Mutants of a minibinder against an RNA methyltransferase

The target was an RNA methyltransferase from Rubrobacteraceae.

Target sequence: MISLKRLAKLKQKKYRERERRFLAEGALLVREAPYPPEHLFEDEASVRRLSSLTTPSGPVAVFPFLDLSQEELLRCRDRLALLHGVQDPGNVGTVIRSAHAFGAGVALSRGCADLYNPKTVRATMGSIFRVPLAREVEPPEFLRRAREAGFAPVAAVAAGGASPGSLPAGRLVIVVGSEGSGLPEEVVSACETSVTIPAEAHSLNAAVAASILLYAAYSRVLT

Starting binder sequence: MSEFEKADKRLKSLSSDDQEMVLEFFVDFAEENKGNITTDGEGLLQQALSSFEAALDKAEERKRQ

Predicted structure:
């Protein structure tokens, strides 16, 4: 009999990393998994113990980690989004949903919201099970490896970049930074080109920017 | 102020939960239209903006109901 007390510790990153397991909560989210969970709890007492929600309804499921190595990710898709320092779990989840819709993979830098944080997992709306993902990457090193694999890194910058309609065909990595700090110059310099969504004063929401650029990249495949 | 900036400002004025709802609608609209994407760059940005604005409109309407 597995201990609910031990499984409840998976709400904390330390124990998720040790066990290499995460919690998925919600009927629709769990149903999106293409395989059965290792554990599934539907009863009120178990759900109350395991849930990270204020008013939980369950179910709560346990899954093994899904993320790939950087090398595996670079072999799975021709279009990737690299998120640098995107700390909001909702924004990370939305980018993963957009990548699912437009056939892309996602790499998360060390500074991003944790992929397996329960809020991030919920915000993916099930796309966490379908999108090739790497996490804890170091952007300059990842971009170097991506270039060696034939990808063109494209930095999303607030000003001075090319039109999204001119994104190159073929393999590309769209690099999106945090709303506050954007991308460090080191990361921008590691990219071949830059792209700008027209905005006058402030950077757009990171998930919106990434989603627009993934949409634009998808249009290049159709032509 | 560009139209993208206006739409983003509307988004950022919402609660965290409402922003997530708008983003969900945005992805849904974009996915529904991915088979009809225009090939010209200005038209592509206009389609993306329209999907974003439609998502904002839908979220605002749902709150009134």
């Amino acid at each position: 009999m597995i201990s609910l007390k031990r499984l409840a510790k998976l709400k904390q990153k330390k124990y998720r990393e040790r066990e290499r397991r995460f919690l998925a909560e919600g009927a629709l989210l769990v149903r999106e998994a293409p395989y059965p969970p290792e554990h599934l709890f539907e009863d009120e007492a178990s759900v109350r113990r395991l849930s990270s929600l204020t008013t939980p309804s369950g179910p709560v499921a346990v899954f093994p980690f899904l993320d790939l190595s950087q090398e595996e990710l670079l072999r799975c898709r021709d279009r990737l989004a690299l998120l640098h320092g995107v700390q909001d779990p909702g924004n990370v989840g939305t980018v993963i949903r957009s990548a699912h819709a437009f056939g892309a993979g996602v790499a998360l830098s060390r500074g991003c919201a944790d992929l397996y944080n329960p809020k991030t997992v919920r915000a993916t709306m099930g796309s966490i099970f379908r999108v090739p993902l790497a996490r804890e990457v170091e952007p300059p090193e990842f971009l170097r490896r991506a270039r060696e694999a034939g990808f063109a890194p494209v930095a999303a910058v607030a000003a001075g970049g090319a039109s999204p309609g001119s994104l190159p065909a073929g393999r590309l990595v769209i690099v999106v930074g945090s709303e506050g700090s954007g991308l460090p110059e080191e990361v921008v310099s590691a990219c071949e080109t830059s792209v700008t969504i027209p905005a006058e004063a402030h950077s757009l929401n990171a998930a919106v920017a990434a989603s627009i650029l993934l949409y634009a990249a998808y249009s290049r495949v159709l032509t | 102020m560009s139209e993208f900036e206006k739409a983003d400002k509307r988004l950022k004025s919402l609660s965290s939960d409402d922003q997530e709802m708008v983003l969900e609608f945005f992805v849904d609209f974009a996915e529904e239209n991915k088979g009809n994407i225009t090939t010209d760059g200005e038209g592509l940005l206009q389609q993306a903006l329209s999907s974003f604005e439609a998502a904002l409109d839908k979220a605002e309407e749902r709150k009134r109901q």

All structures and outcomes described here were predicted by a structural model, and none was verified by experiment.

1. The starting binder was the first parent, meaning the best design so far. Its F26, on helix 2, lay against target S211 and was mutated to leucine. Under F26L, the interface was predicted to become weaker. The mutant could not be placed reliably on the target, perhaps because leucine filled less space than the aromatic ring.

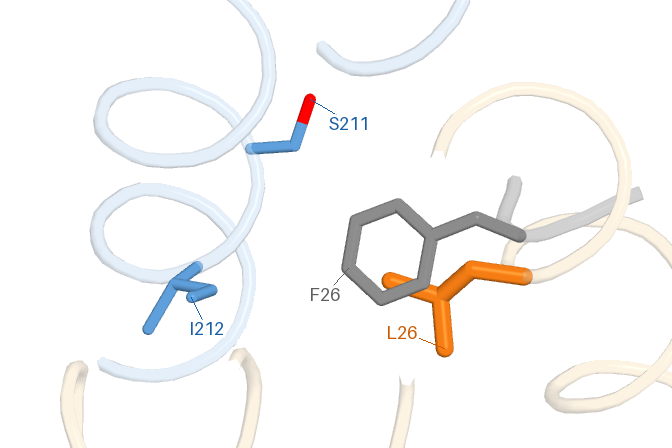
F26L laid onto the parent's pose, with the old side chain in gray, the new one in orange and target S211 and I212 in blue. Only one of the repeated predictions is pictured each time, with dashes for its possible hydrogen bonds; some don't hold up in repeat predictions, and the text doesn't count them.

2. Q47R changed a helix 3 glutamine that only grazed target Y215. With arginine swapped in, the design ended up a weaker predicted binder. No dependable binding mode emerged. So light an original contact did not explain the loss, although the added positive charge may have been unwelcome.

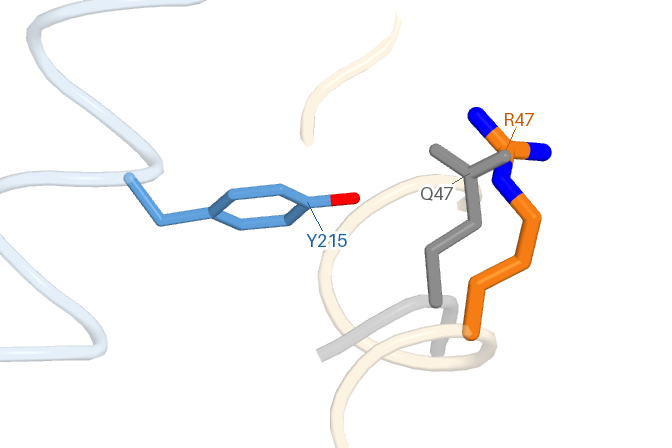
Q47R laid onto the parent's pose, beside target Y215.

3. L23G and L44V were made together. Binder L23, on helix 2, rested on target T94, while L44, on helix 3, met target Y215 and A216. Recognition of the target was expected to deteriorate, and the complex was left uncertain. Both mutations removed nonpolar surface and introduced residues less suited to a helix, so either could have been responsible.

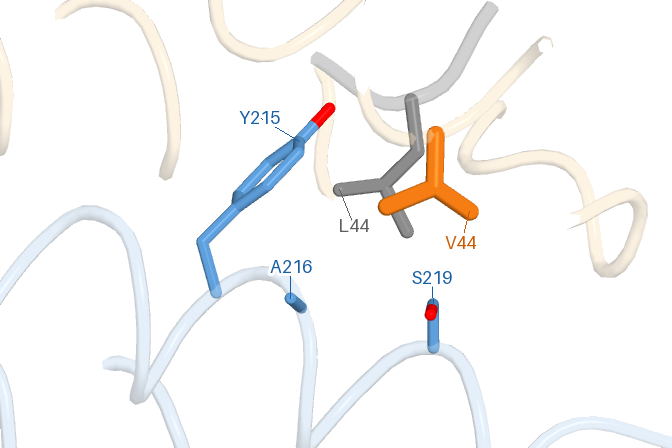
L44V with target Y215, A216 and S219.

4. F26Y added a hydroxyl to the binder ring that lay against target S211. Under this mutation, the modelled interface became weaker, and the binder had no well-defined position. Taken with F26L, this suggested a site that preferred both the shape of phenylalanine and its wholly nonpolar ring.

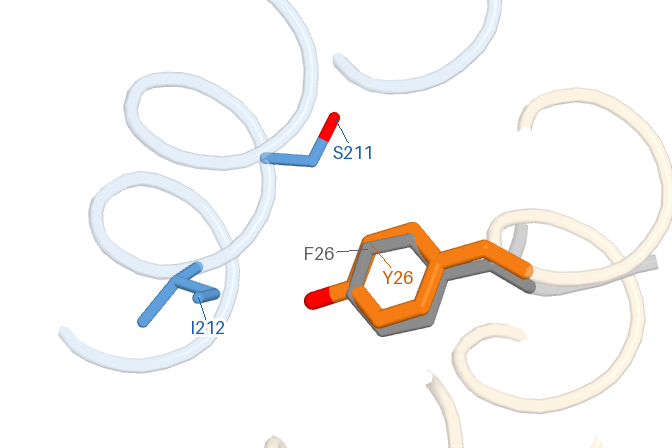
F26Y with target S211 and I212.

5. L45F enlarged a helix 3 leucine that sat against target P164 and P198. With phenylalanine in its place, the design was predicted to bind more weakly. Its placement was unreliable. Prolines have little freedom to move aside, so a rigid ring may have been hard to accommodate beside them.

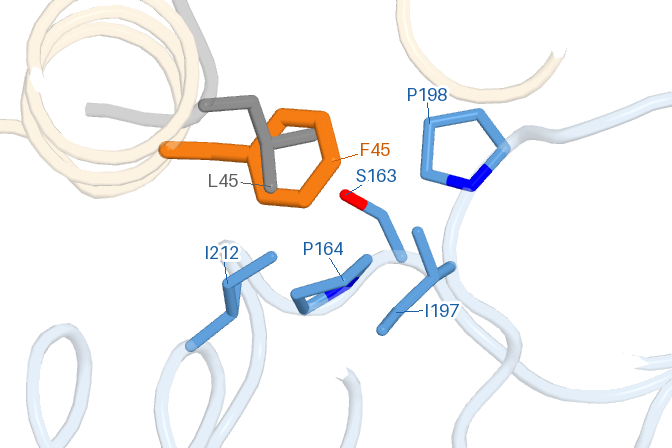
L45F with target P164, I197, P198 and I212.

6. F4I and L23Q altered separate helices. Binder F4, on helix 1, contacted target I197 and I212, and L23 contacted target T94. With both mutations made, predicted recognition deteriorated, and no trustworthy arrangement was found. Loss of the ring, the new polar amide or both could have spoiled the packing.

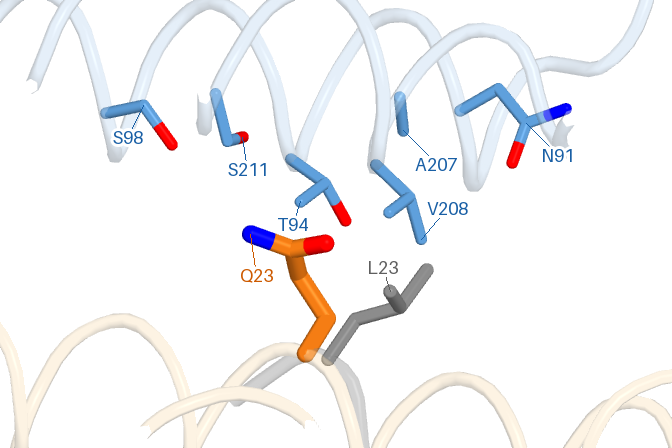
L23Q laid onto the parent's pose, near target N91, T94, A207 and V208.

7. F4M replaced only the binder ring that contacted target I197 and I212. Under F4M, the computed interface became weaker, and the binding geometry was unresolved. Methionine is nonpolar but flexible, so this patch probably needed the broad, rigid face of a ring as well as hydrophobicity.

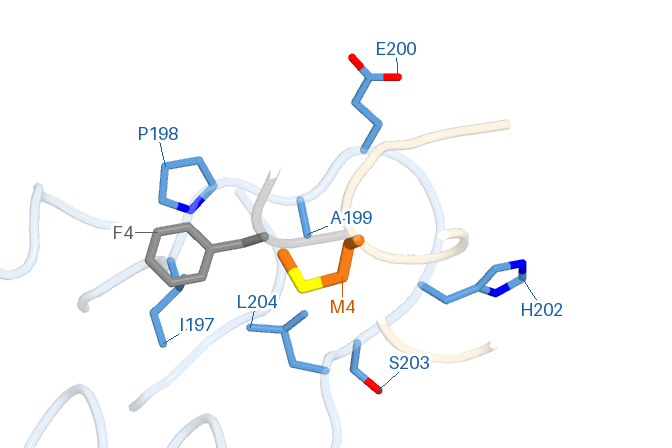
F4M laid onto the parent's pose, near target I197, P198, A199 and L204.

8. S2D changed a serine in the binder's N-terminal loop that hydrogen-bonded to the backbone of target P198. With aspartate swapped in, the design ended up a weaker binder in the prediction. It could not be positioned with confidence. A carboxylate cannot donate a hydrogen bond as serine does, and it might also have been repelled by nearby target E200.

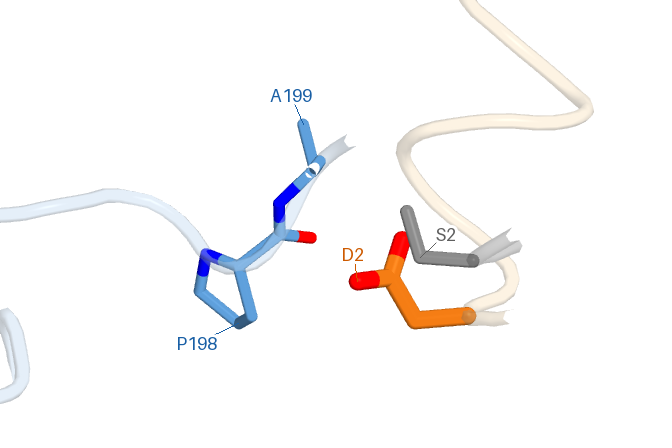
S2D with target P198 and A199.

9. K34A shortened a helix 2 lysine that hydrogen-bonded to the backbone of target A101 and lay along F102 and Y218. Recognition was predicted to deteriorate, and the model gave no clear complex. Lysine offers both a long nonpolar stem and a polar tip, and alanine probably could stand in for neither.

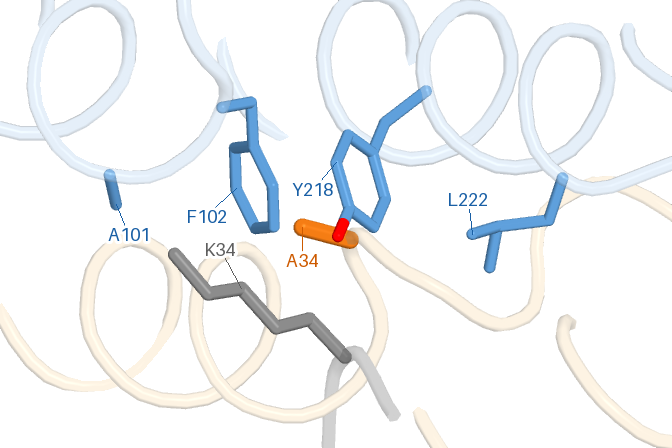
K34A laid onto the parent's pose, with target A101, F102, Y218 and L222.

10. D8K and A30K put lysines on helices 1 and 2. Binder D8 touched target L204 and hydrogen-bonded to the backbone of N205, while A30 faced target F102 and Y215. Under the pair, the interface was expected to weaken. The mutant's position was uncertain. Reversing the charge at 8 may have broken the backbone bond, and a charge at 30 may have been costly to bury, but the effects were not separated.

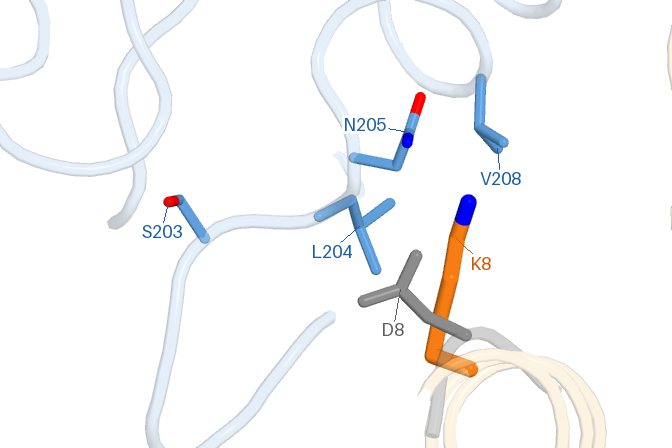
D8K laid onto the parent's pose, with target S203, L204, N205 and V208.

11. E5H was combined with L44P. Binder E5, on helix 1, touched target A199 and E200 and hydrogen-bonded to the E200 backbone, close to that residue's like charge; L44 met target Y215 and A216. With both swapped in, the design ended up a weaker predicted binder, without a reliable placement. Proline probably disrupted helix 3, which would have masked any effect of the histidine.

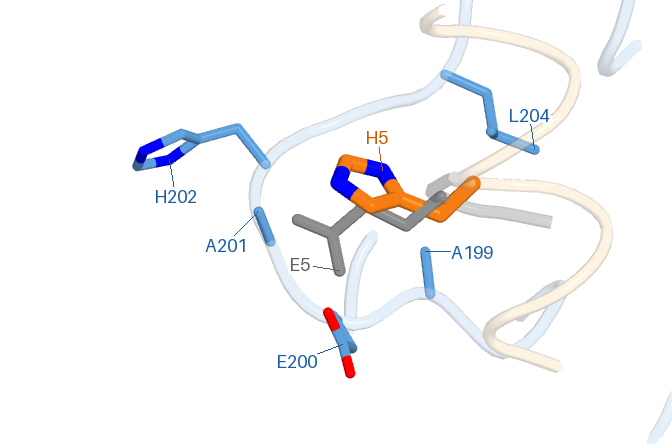
E5H with target A199, E200 and H202.

12. E5Q and E24N replaced acids with neutral amides. Binder E5 lay beside target A199 and the negatively charged E200, and E24, on helix 2, leaned on target R97. With these mutations made, predicted recognition improved greatly, and the mutant became the parent. Q5 now touched target A199 and H202, while N24 hydrogen-bonded to R97, with backbone bonding also involved. Binder D8 gained a hydrogen bond to target H202, and S2 traded its bond to the P198 backbone for contact with A199 and E200. Relief of repulsion near E200 and better bonding at R97 were both plausible causes; neither mutation was tested alone.

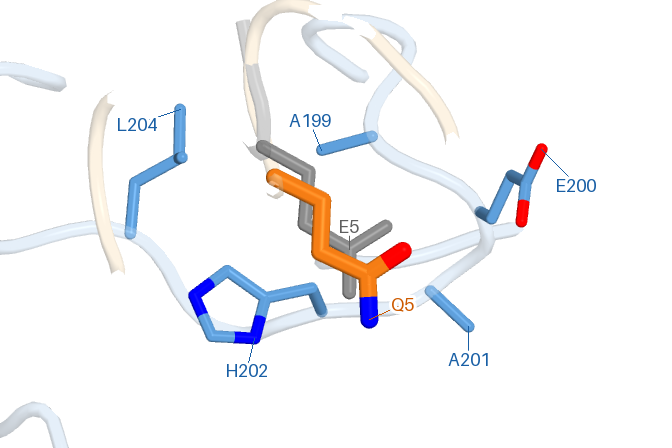
E5Q with target A199, E200 and H202.

13. K9R changed a helix 1 lysine that rested on target H202 in the new parent. Under K9R, the modelled interface became far weaker. R9 made no lasting contact with the target. Binder D8 also lost its hydrogen bond to H202 and S2 lost contact with A199, although A30 gained contact with target Y215. Since the charge was unchanged, arginine's broader head probably unsettled the fit around this target loop.

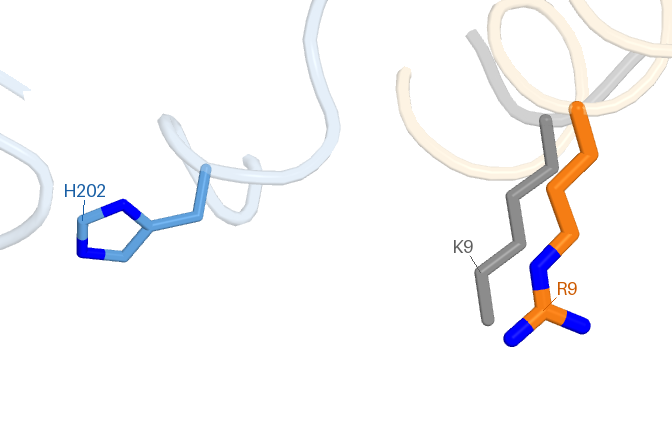
K9R beside target H202.

14. E20Q neutralized a helix 2 glutamate. It had formed a salt bridge with target K119 in the starting design, but in the parent it only brushed G90 and K119. With glutamine swapped in, the design ended up a stronger predicted binder and became the parent. Q20 settled against target G90 and hydrogen-bonded to T94. An amide, able both to donate and to accept hydrogen bonds, apparently suited this uncharged spot better than a poorly paired acid.

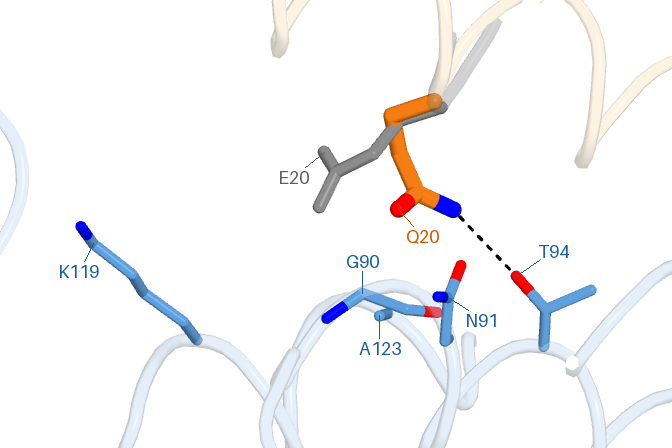
E20Q with target G90, N91, T94 and K119.

15. D8F was paired with Q47K. Binder D8 touched target H202 and L204 and hydrogen-bonded to H202 and the N205 backbone. Q47 by now lay against target Y215 and hydrogen-bonded to it. With both mutations made, recognition was predicted to deteriorate sharply, and no convincing complex emerged. Phenylalanine could not supply aspartate's hydrogen bonds, a likely cost, but the positive charge at 47 may also have contributed.

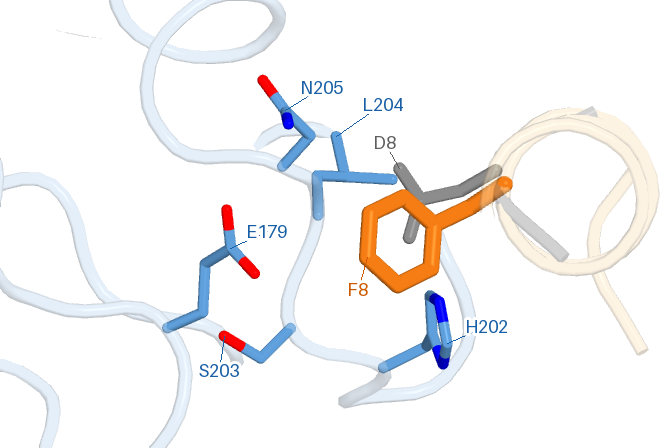
D8F laid onto the parent's pose, with target E179, H202, L204 and N205.

16. Q47M put a nonpolar side chain of similar length in place of the binder glutamine bonded to target Y215. Under Q47M, the computed interface became neither clearly stronger nor clearly weaker, so the parent was retained. M47 still lay against Y215, without the hydrogen bond. That bond was apparently dispensable, or nonpolar contact made up for it.

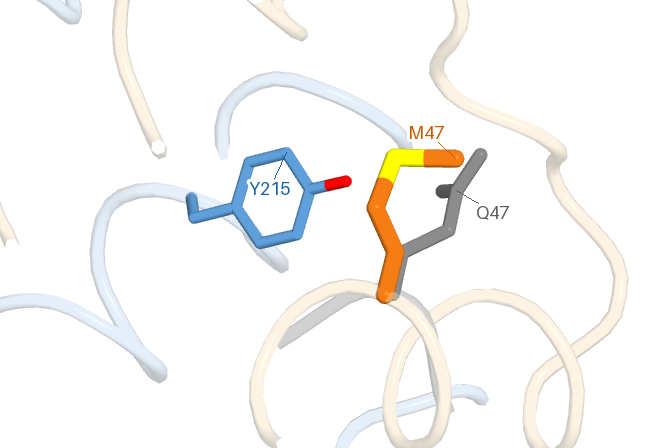
Q47M beside target Y215.

17. L45W introduced a large ring system where the binder leucine met target P164 and P198. With tryptophan swapped in, the design was expected to bind far more weakly. Its position on the target was unresolved. Together with L45F, this pointed to a space that accepted leucine but was too confined for an aromatic side chain.

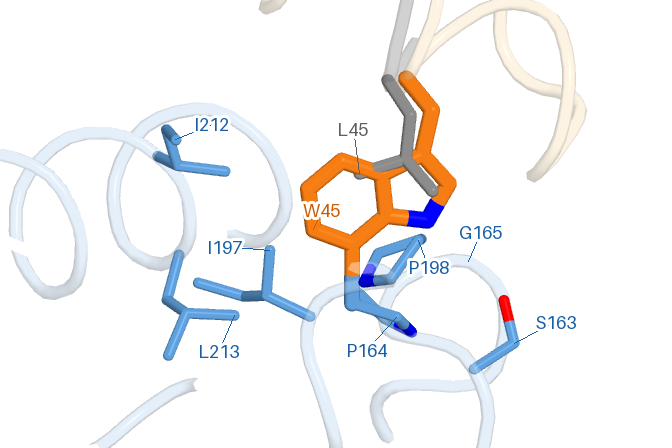
L45W with target P164, G165, I197, P198 and I212.

18. A30L enlarged a helix 2 alanine that, in the parent, touched target F102. With this mutation made, predicted recognition improved, and the mutant became the parent. L30 reached target S211 and Y215 as well as F102. Binder N33 also came against Y215 and hydrogen-bonded to it, while K34 lost some packing on target A101. Leucine probably filled a largely nonpolar gap, suggesting that any difficulty with the earlier lysine lay in its charge more than its size.

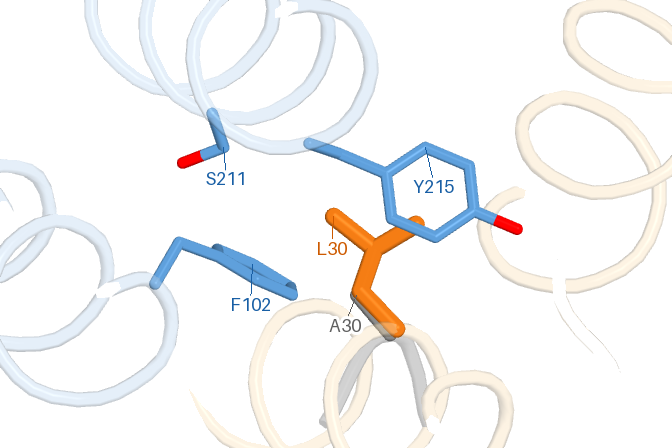
A30L with target F102, S211 and Y215.

The best design overall carried E5Q, E20Q, E24N and A30L. It was predicted to bind far more strongly than the starting binder, and its interface was modelled with confidence.

Final binder sequence: MSEFQKADKRLKSLSSDDQQMVLNFFVDFLEENKGNITTDGEGLLQQALSSFEAALDKAEERKRQ

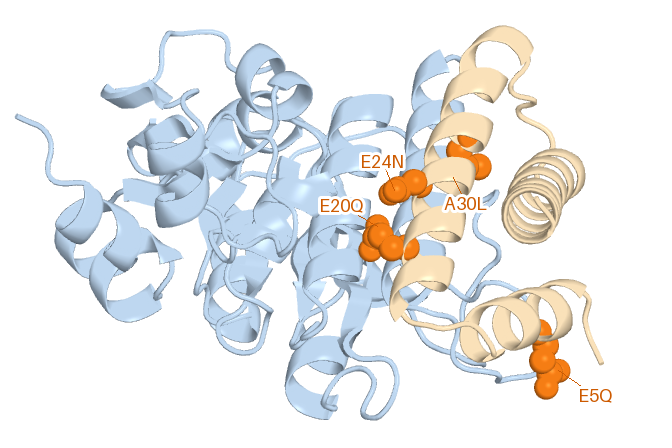
The whole final complex, with the target in pale blue, the binder in pale orange and the side chains that differ from the start as orange spheres.

The predictions favored a closely fitted nonpolar core. Binder F4 lay on target I197 and I212, F26 on V208 and I212, and both positions preferred phenylalanine to the alternatives tried. Leucine suited position 30, against target F102 and Y215, and position 45, against P164 and P198. Binder L23 and L44 extended this core, although they were changed only in double mutants.

Around the core, the predictions favored polar side chains with well-placed partners. Neutral amides served at binder positions 5, 20 and 24, facing target H202, T94 and R97 respectively, with 5 and 24 supported only as a pair. Binder S2, D8 and K9 held the target loop from A199 to N205, and K34 spanned target A101, F102 and Y218. Position 47 accepted glutamine or methionine beside target Y215.

The designs predicted to bind best avoided aromatic bulk at binder position 45, an acid at 2, arginine at 9 or 47, and a shortened side chain at 34. With less certainty, the double mutants also argued against replacing D8, burying a charge at 30, or putting glycine or proline into the helices where they met the target.